# Side-chain swaps in a minibinder against ribonuclease HII

The starting design is a 73-residue minibinder that lays two helices and their connecting loop against ribonuclease HII from Syntrophobacter fumaroxidans.

Target: MGRKPVEALAMDMLHFEKQAYRQGFQLVAGIDEVGRGPLAGPVVAAAVVVPAGVRLPGVADSKKLSAGQRESCCEDILSCGCDVGIGRVEPSEIDRVNILQATFQAMIAAVAGLKTPPHCLLIDGPYELPLFIAQKGIPQGDAKSLSIAAASIVAKVHRDRLMCEYHLKYPVYGFDRNKGYGTARHLDALRRYGPCPIHRLSFGGVRASEGEGLETAAGRQSSEGKKGRRPRG

Starting design: MSRAELRREAQKLSTRIRKVMRKYQGTDLARLIAEAFDVGFEAYNRFKAGERDFLEELERRFEDVLERLERAA

The two are predicted to dock like this:
Amino acid sequence: MGRKPVEALAMDMLHFEKQAYRQGFQLVAGIDEVGRGPLAGPVVAAAVVVPAGVRLPGVADSKKLSAGQRESCCEDILSCGCDVGIGRVEPSEIDRVNILQATFQAMIAAVAGLKTPPHCLLIDGPYELPLFIAQKGIPQGDAKSLSIAAASIVAKVHRDRLMCEYHLKYPVYGFDRNKGYGTARHLDALRRYGPCPIHRLSFGGVRASEGEGLETAAGRQSSEGKKGRRPRG
Amino acid sequence: MSRAELRREAQKLSTRIRKVMRKYQGTDLARLIAEAFDVGFEAYNRFKAGERDFLEELERRFEDVLERLERAA
């Protein structure tokens, strides 16, 4: 039979933090981002330092949390003495630099938002930030590190709130549910209505809708087969 | 300066750059923010490559970016 997941996961979730403590690092920040894949909205990153001895029940199961449970976990993180920093990069900036660089910028801003500079970074994914701070990239780190799991929750709650606010402003795209991801309904709305100001115009799903969906009578290109890209007025 | 001292001074520059990038994030100054990021990225890479004589140049470049950010803000 497989292992007992609850107790093993709880003990494993502090493995990397304890390694950093044994190496002499006192302030260990977990870092994660959310929103690399969506067609709309910012990329958001969080950095979280969980003090030694602090328990965060429920954070270890972050992928299974309902939206309400995630909000509650985020409140616990913010109220338990954790140091928290949040960074975000808007679609226009993503379009100008690219999503990978924008993600690094968001993570750097999150680290800069911590009240106390961390001594060590645990970063979700196999990434190295251009920072003069000891660091370790941990693939699937939100399942393996309490600090990264906490950062994942904070980033997700923050970005989901932003996307729900944008839904009130641009309701036809369904941002309250899809959070800007390219679901079938989001892509259909793009085809029917075109992009809104928070769409990432450099992303293929958004660019493809400009070329396929909203044709104008102004075009003089062949009316048969596919059509070329068209300016939008 | 020693390599340890160089690392500390480059880290100070990197810290200043991070704070500036955070201060102006979400504004329409994305190109200038990207220039600040590039200075920090270059400092890190040149230090990792073993270079010793890069910091004064990069500090001057950062101060230029910062002046332009403050004037544009």

Binder helix 1 runs from target F132 to a helical patch at A109, A112 and G113. The loop hydrogen-bonds to target R88 and E93, and helix 2 returns past target R96 and Q101 to the E128–F132 loop. Throughout, residues numbered 73 or below are the binder's, and higher numbers are the target's.

All structures and binding outcomes here are computed predictions, not measurements. Each candidate is built from and compared with the parent, the best design so far.

## D38E and Y44L

In helix 2, D38 has no steady partner, while Y44 hydrogen-bonds to target E128 and lies against P130, L131 and F132. Predicted affinity is far lower, and the candidate cannot be placed reliably on the target. Losing the aromatic ring is a plausible cause, though the swaps are not separated.

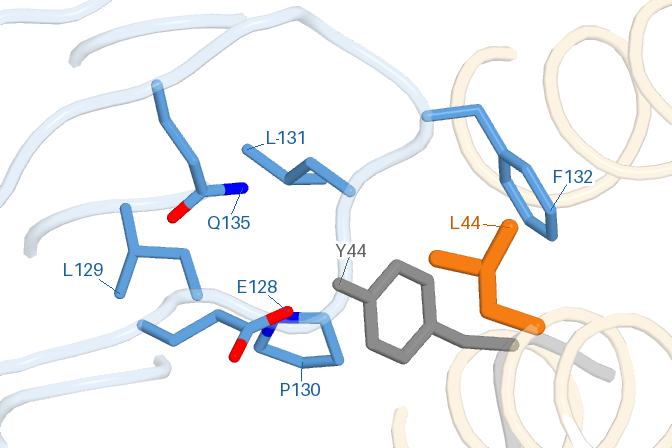
Y44L, laid onto the parent's pose near target E128–F132, with the old side chain gray, the new one orange and target residues blue. These views use one predicted model apiece and draw its polar contacts as dashes; the description keeps to bonds found in a majority of the models.

## G26P and F41K

The backbone of loop residue G26 hydrogen-bonds to target E93, and F41 in helix 2 rests on P130. The pair gives far lower predicted affinity, with no dependable binding arrangement. Proline may distort the loop, and lysine may suit the nonpolar P130 ring poorly.

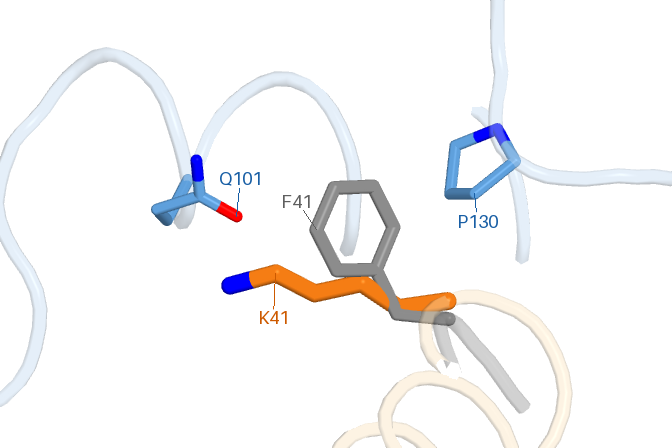
F41K beside target Q101 and P130.

## R22D

R22 in helix 1 covers target A109, A112 and G113. With aspartate, predicted affinity is lower. Only the A112 contact remains, suggesting that a short, charged side chain covers this nonpolar patch poorly.

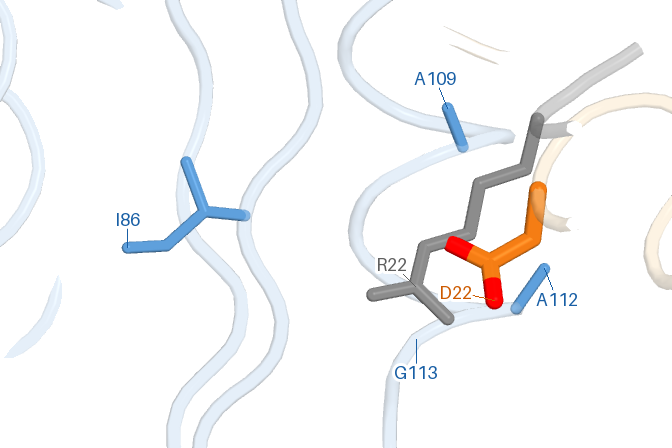
R22D with target I86, A109, A112 and G113.

## R22H

The same arginine over target A109, A112 and G113 becomes histidine. Predicted affinity is far higher, and this candidate becomes the parent. H22 touches the same residues, so the partners alone do not explain the gain, but a compact ring may fit the shallow patch better than a flexible chain. Elsewhere, binder R18 leaves target L131, and R31 meets target R96 despite their like charges.

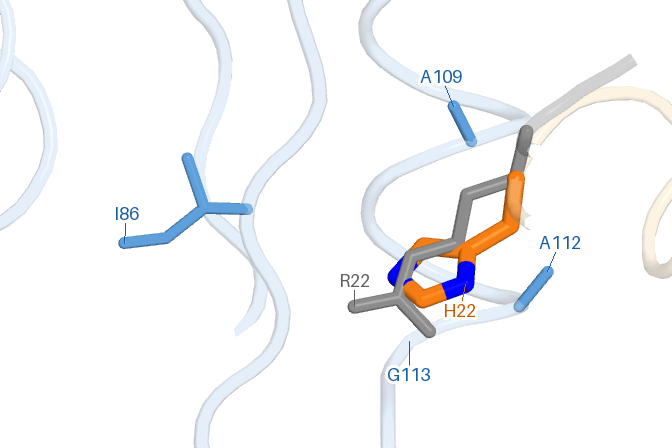
R22H with target I86, A109, A112 and G113.

## H22I

Isoleucine replaces the histidine lying across target A109, A112 and G113. The result is far lower predicted affinity. I22 loses A109, binder F37 loses Q101 and P130, and R18 shifts from A112 to I108 and L131. Hydrophobicity alone seems insufficient, and a branched side chain may sit less well than a flat ring.

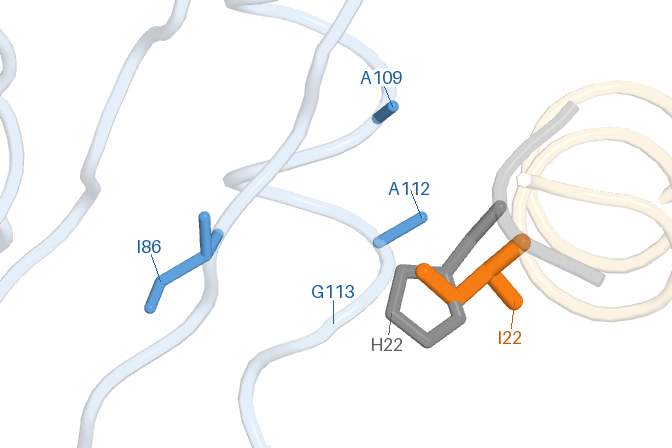
H22I with target I86, A109, A112 and G113.

## R18A and F37Y

In the parent, R18 in helix 1 touches target A112, and F37 in helix 2 contacts Q101, F104, Q105, I108 and P130. Predicted affinity is higher, so both swaps carry forward. Y37 hydrogen-bonds to Q101 and keeps the ring's other partners, while A18 only grazes I108 and A112. Binder A30 and R31 ease away from E93 and R96, respectively. The new bond, the smaller residue at 18, or both could be responsible.

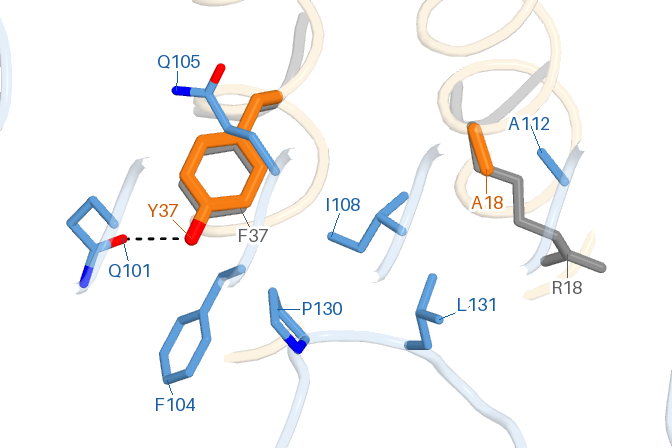
F37Y and R18A with target Q101, F104, Q105, I108, A112 and P130.

## A10P

A10 in helix 1 sits against target F132. Proline here lowers predicted affinity. P10 still touches F132, but binder R7 no longer does, probably because proline lacks a backbone NH and disturbs the helix.

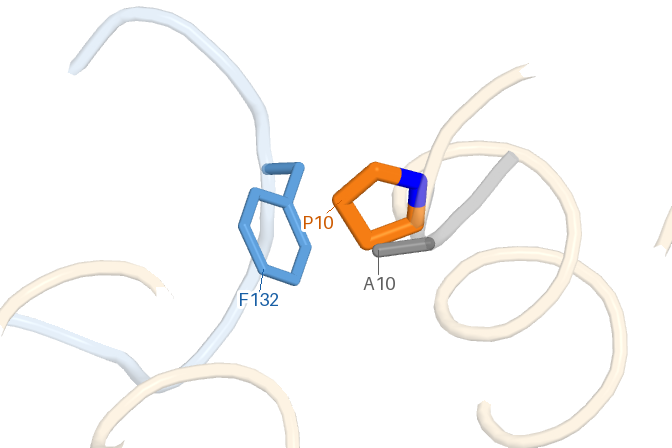
A10P beside target F132.

## A18Y and H22R

A18 skims target I108 and A112. H22 covers its patch and, in this parent, also hydrogen-bonds to the A109 backbone. Predicted affinity comes out far lower. R22 keeps only A112, Y18 meets V111, and binder Q25 and Y37 lose G87 and F104, respectively. The result fits the earlier preference for histidine, although tyrosine's bulk may also displace the helix.

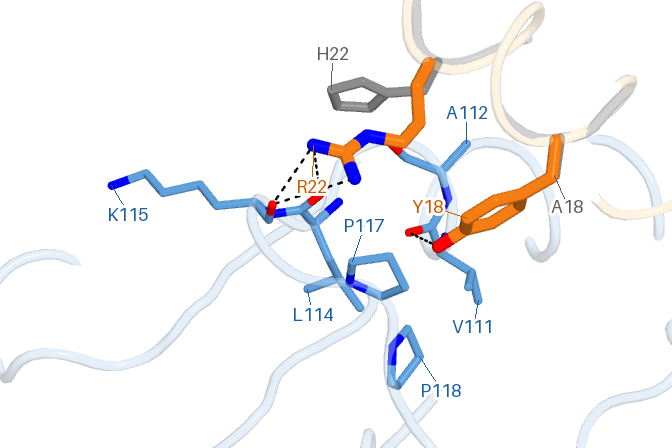
H22R and A18Y near target V111, A112 and L114, with the parent laid onto the new pose.

## Y44F

This swap removes the hydroxyl from Y44, which hydrogen-bonds to target E128 and lies along the adjoining loop. Predicted affinity is about the same, and the parent stays. F44 lacks the bond but still contacts E128, P130, L131 and F132, suggesting that the ring matters more than its hydroxyl.

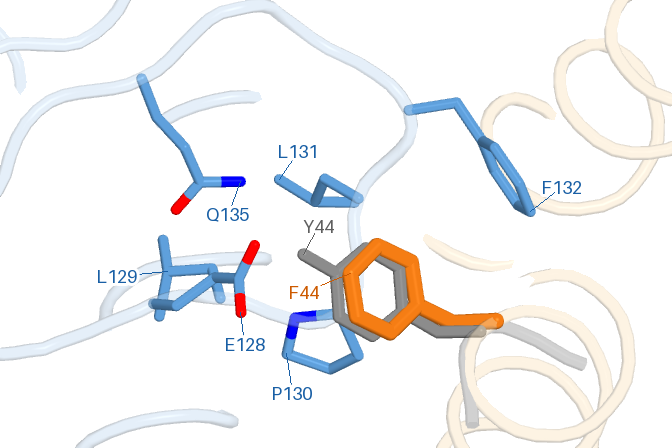
Y44F against target E128–F132.

## K19R

K19 in helix 1 makes only glancing contact with target A112. Arginine leaves predicted affinity essentially unchanged and is not kept. Its contact is equally faint, as might be expected for a similar residue at the interface edge.

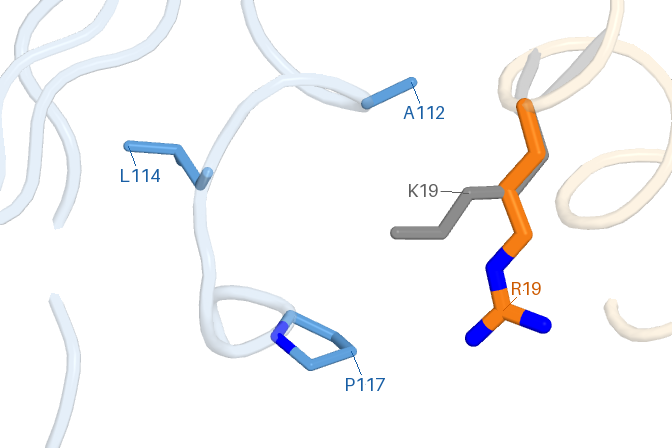
K19R near target A112, L114 and P117.

## M21S and F41S

M21 in helix 1 lies against target Q105 and I108, and F41 against P130. With serine at both, predicted affinity is lower. S21 touches A109 instead, S41 still reaches P130, and binder R31 regains R96. The small polar residues probably bury less surface, though the cost cannot be assigned to either alone.

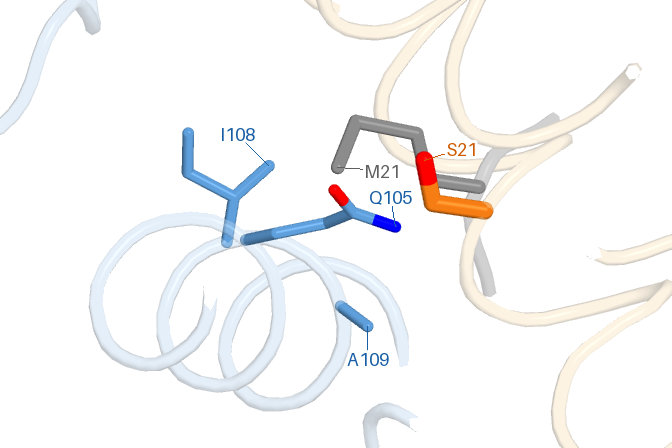
M21S with target Q105, I108 and A109.

## R31K

R31 in helix 2 brushes target E93 and R96. Predicted affinity holds about level with lysine, so the parent is retained. K31 rests against R96, but the like-charge pairing remains, which may be why little changes.

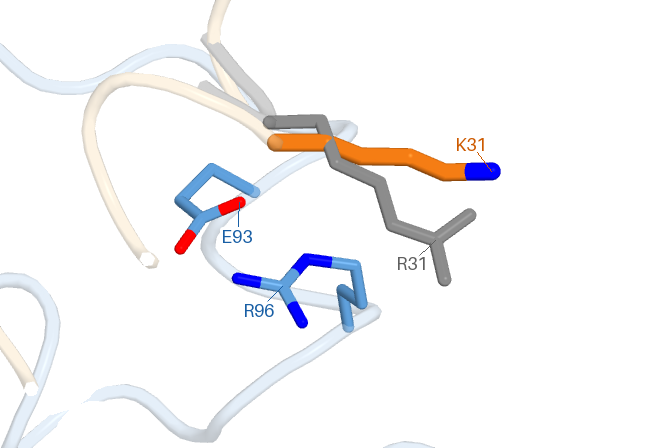
R31K near target E93 and R96.

## A10M and Q11G

Both helix 1 residues contact target F132, and Q11 also hydrogen-bonds to its backbone. This candidate has lower predicted affinity. M10 keeps its contact, G11 loses the bond and scarcely reaches F132, and binder R31 meets R96. Glycine may cost both packing and helix stability, but methionine could contribute too.

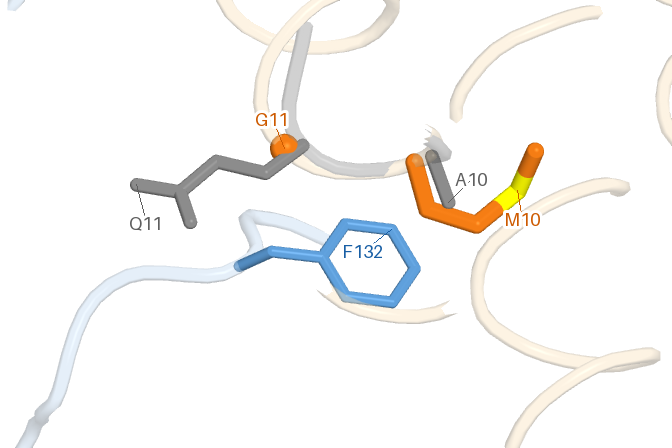
A10M and Q11G beside target F132.

## Q11H and A34G

Q11 holds target F132 through packing and a backbone hydrogen bond, while A34 in helix 2 lightly touches E93, R96 and Q105. Predicted affinity is higher, making this the new parent. H11 stays against F132 without the bond. The G34 backbone hydrogen-bonds to target R96, which also gains a salt bridge with binder D38. Removing the methyl may make room for R96, although neither swap is tested alone.

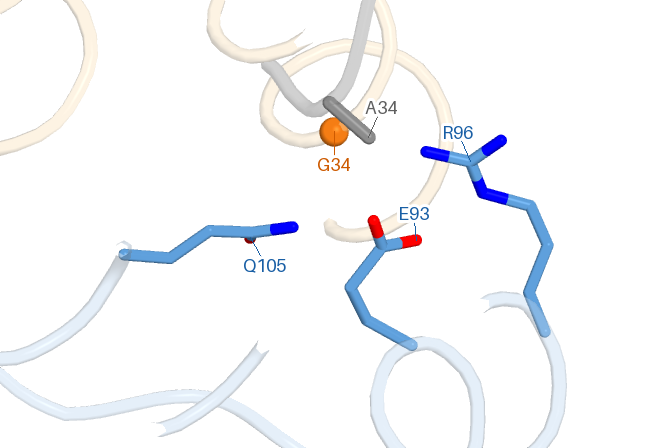
A34G with target E93, R96 and Q105.

## D38W

D38 now forms a salt bridge with target R96. Tryptophan makes no appreciable difference to predicted affinity, and aspartate stays. W38 leans on Q101 instead, so either the new packing offsets the lost bridge or the bridge contributes little.

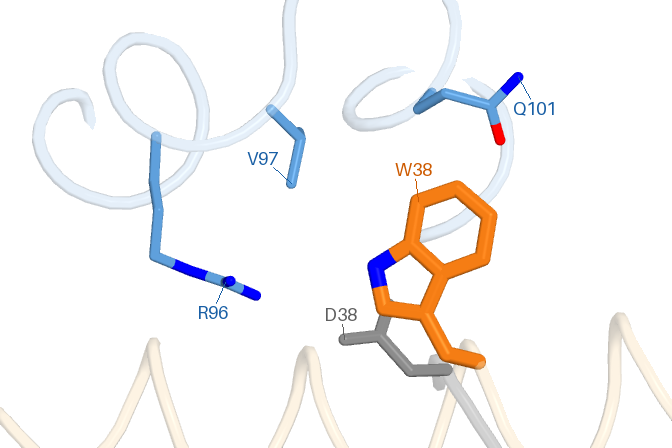
D38W near target R96, V97 and Q101.

## A30R and G34Y

In helix 2, A30 touches target E90, and the G34 backbone bonds to R96. Together the swaps lower predicted affinity. R30 contacts E90 and E93 and hydrogen-bonds to S92, while Y34 meets V97. Target R96 loses both the backbone bond and its bridge to binder D38, suggesting that tyrosine crowds it out, though R30 may share the cost.

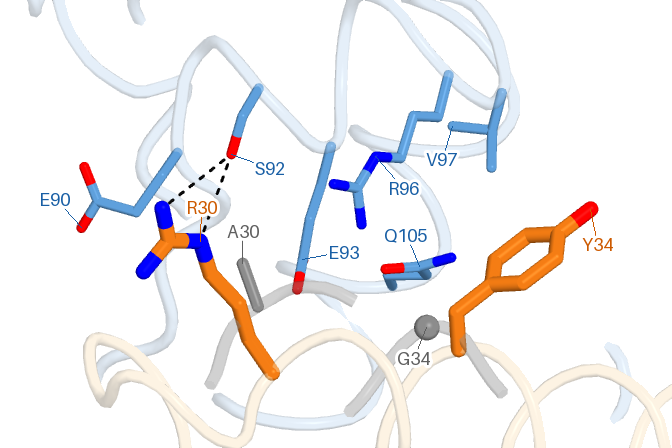
A30R and G34Y with target E90, S92, E93, R96 and V97.

## Y37H

Y37 hydrogen-bonds to target Q101 and contacts F104, Q105, I108 and P130. Predicted affinity is roughly unchanged, and the parent stands. H37 retains only Q105, and binder Y44 loses its packing against E128. The contacts do not explain why these losses are tolerated.

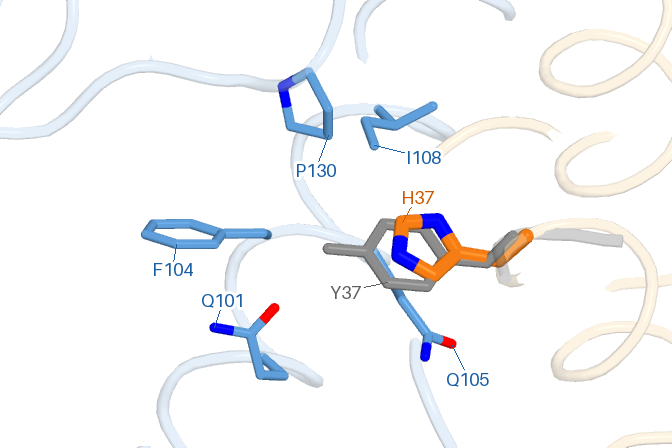
Y37H with target Q101, F104, Q105, I108 and P130.

## The design with Q11H, R18A, R22H, A34G and F37Y

The best design carries these five swaps, with a confidently modelled interface and far higher predicted affinity than the start.

Final design: MSRAELRREAHKLSTRIAKVMHKYQGTDLARLIGEAYDVGFEAYNRFKAGERDFLEELERRFEDVLERLERAA

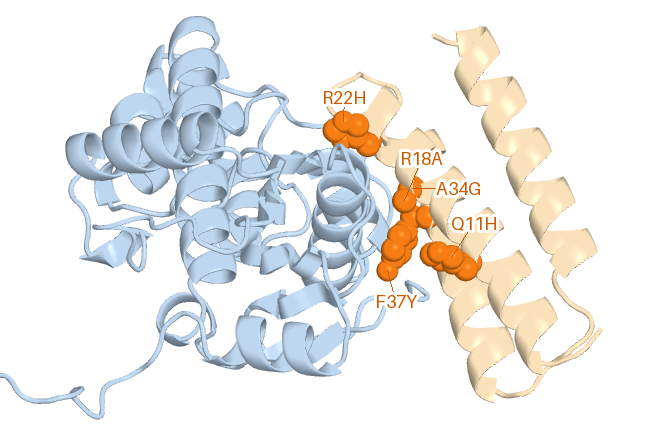
The whole final complex, with the target pale blue, the binder pale orange and side chains that differ from the start as orange spheres.

## What this target wants from a binder

The predictions most clearly favor histidine at binder position 22, over target A109, A112 and G113. Arginine, aspartate and isoleucine all fare worse. Against the target's E128–F132 loop, they favor an aromatic ring at 44, either tyrosine or phenylalanine, and an undisturbed helix bringing positions 7, 10, 11 and 14 to F132.

Paired swaps give more tentative support to large nonpolar residues at 21 and 41, alanine at 18, histidine at 11, and glycine at 34 beside target R96. Position 37 accepts tyrosine or histidine, 38 accepts aspartate or tryptophan, and 19 and 31 take lysine or arginine.

The predictions disfavor proline at 10. From paired swaps only, they also argue against proline at 26, glycine at 11, tyrosine at 18 or 34, leucine at 44, and polar replacements at 21 and 41.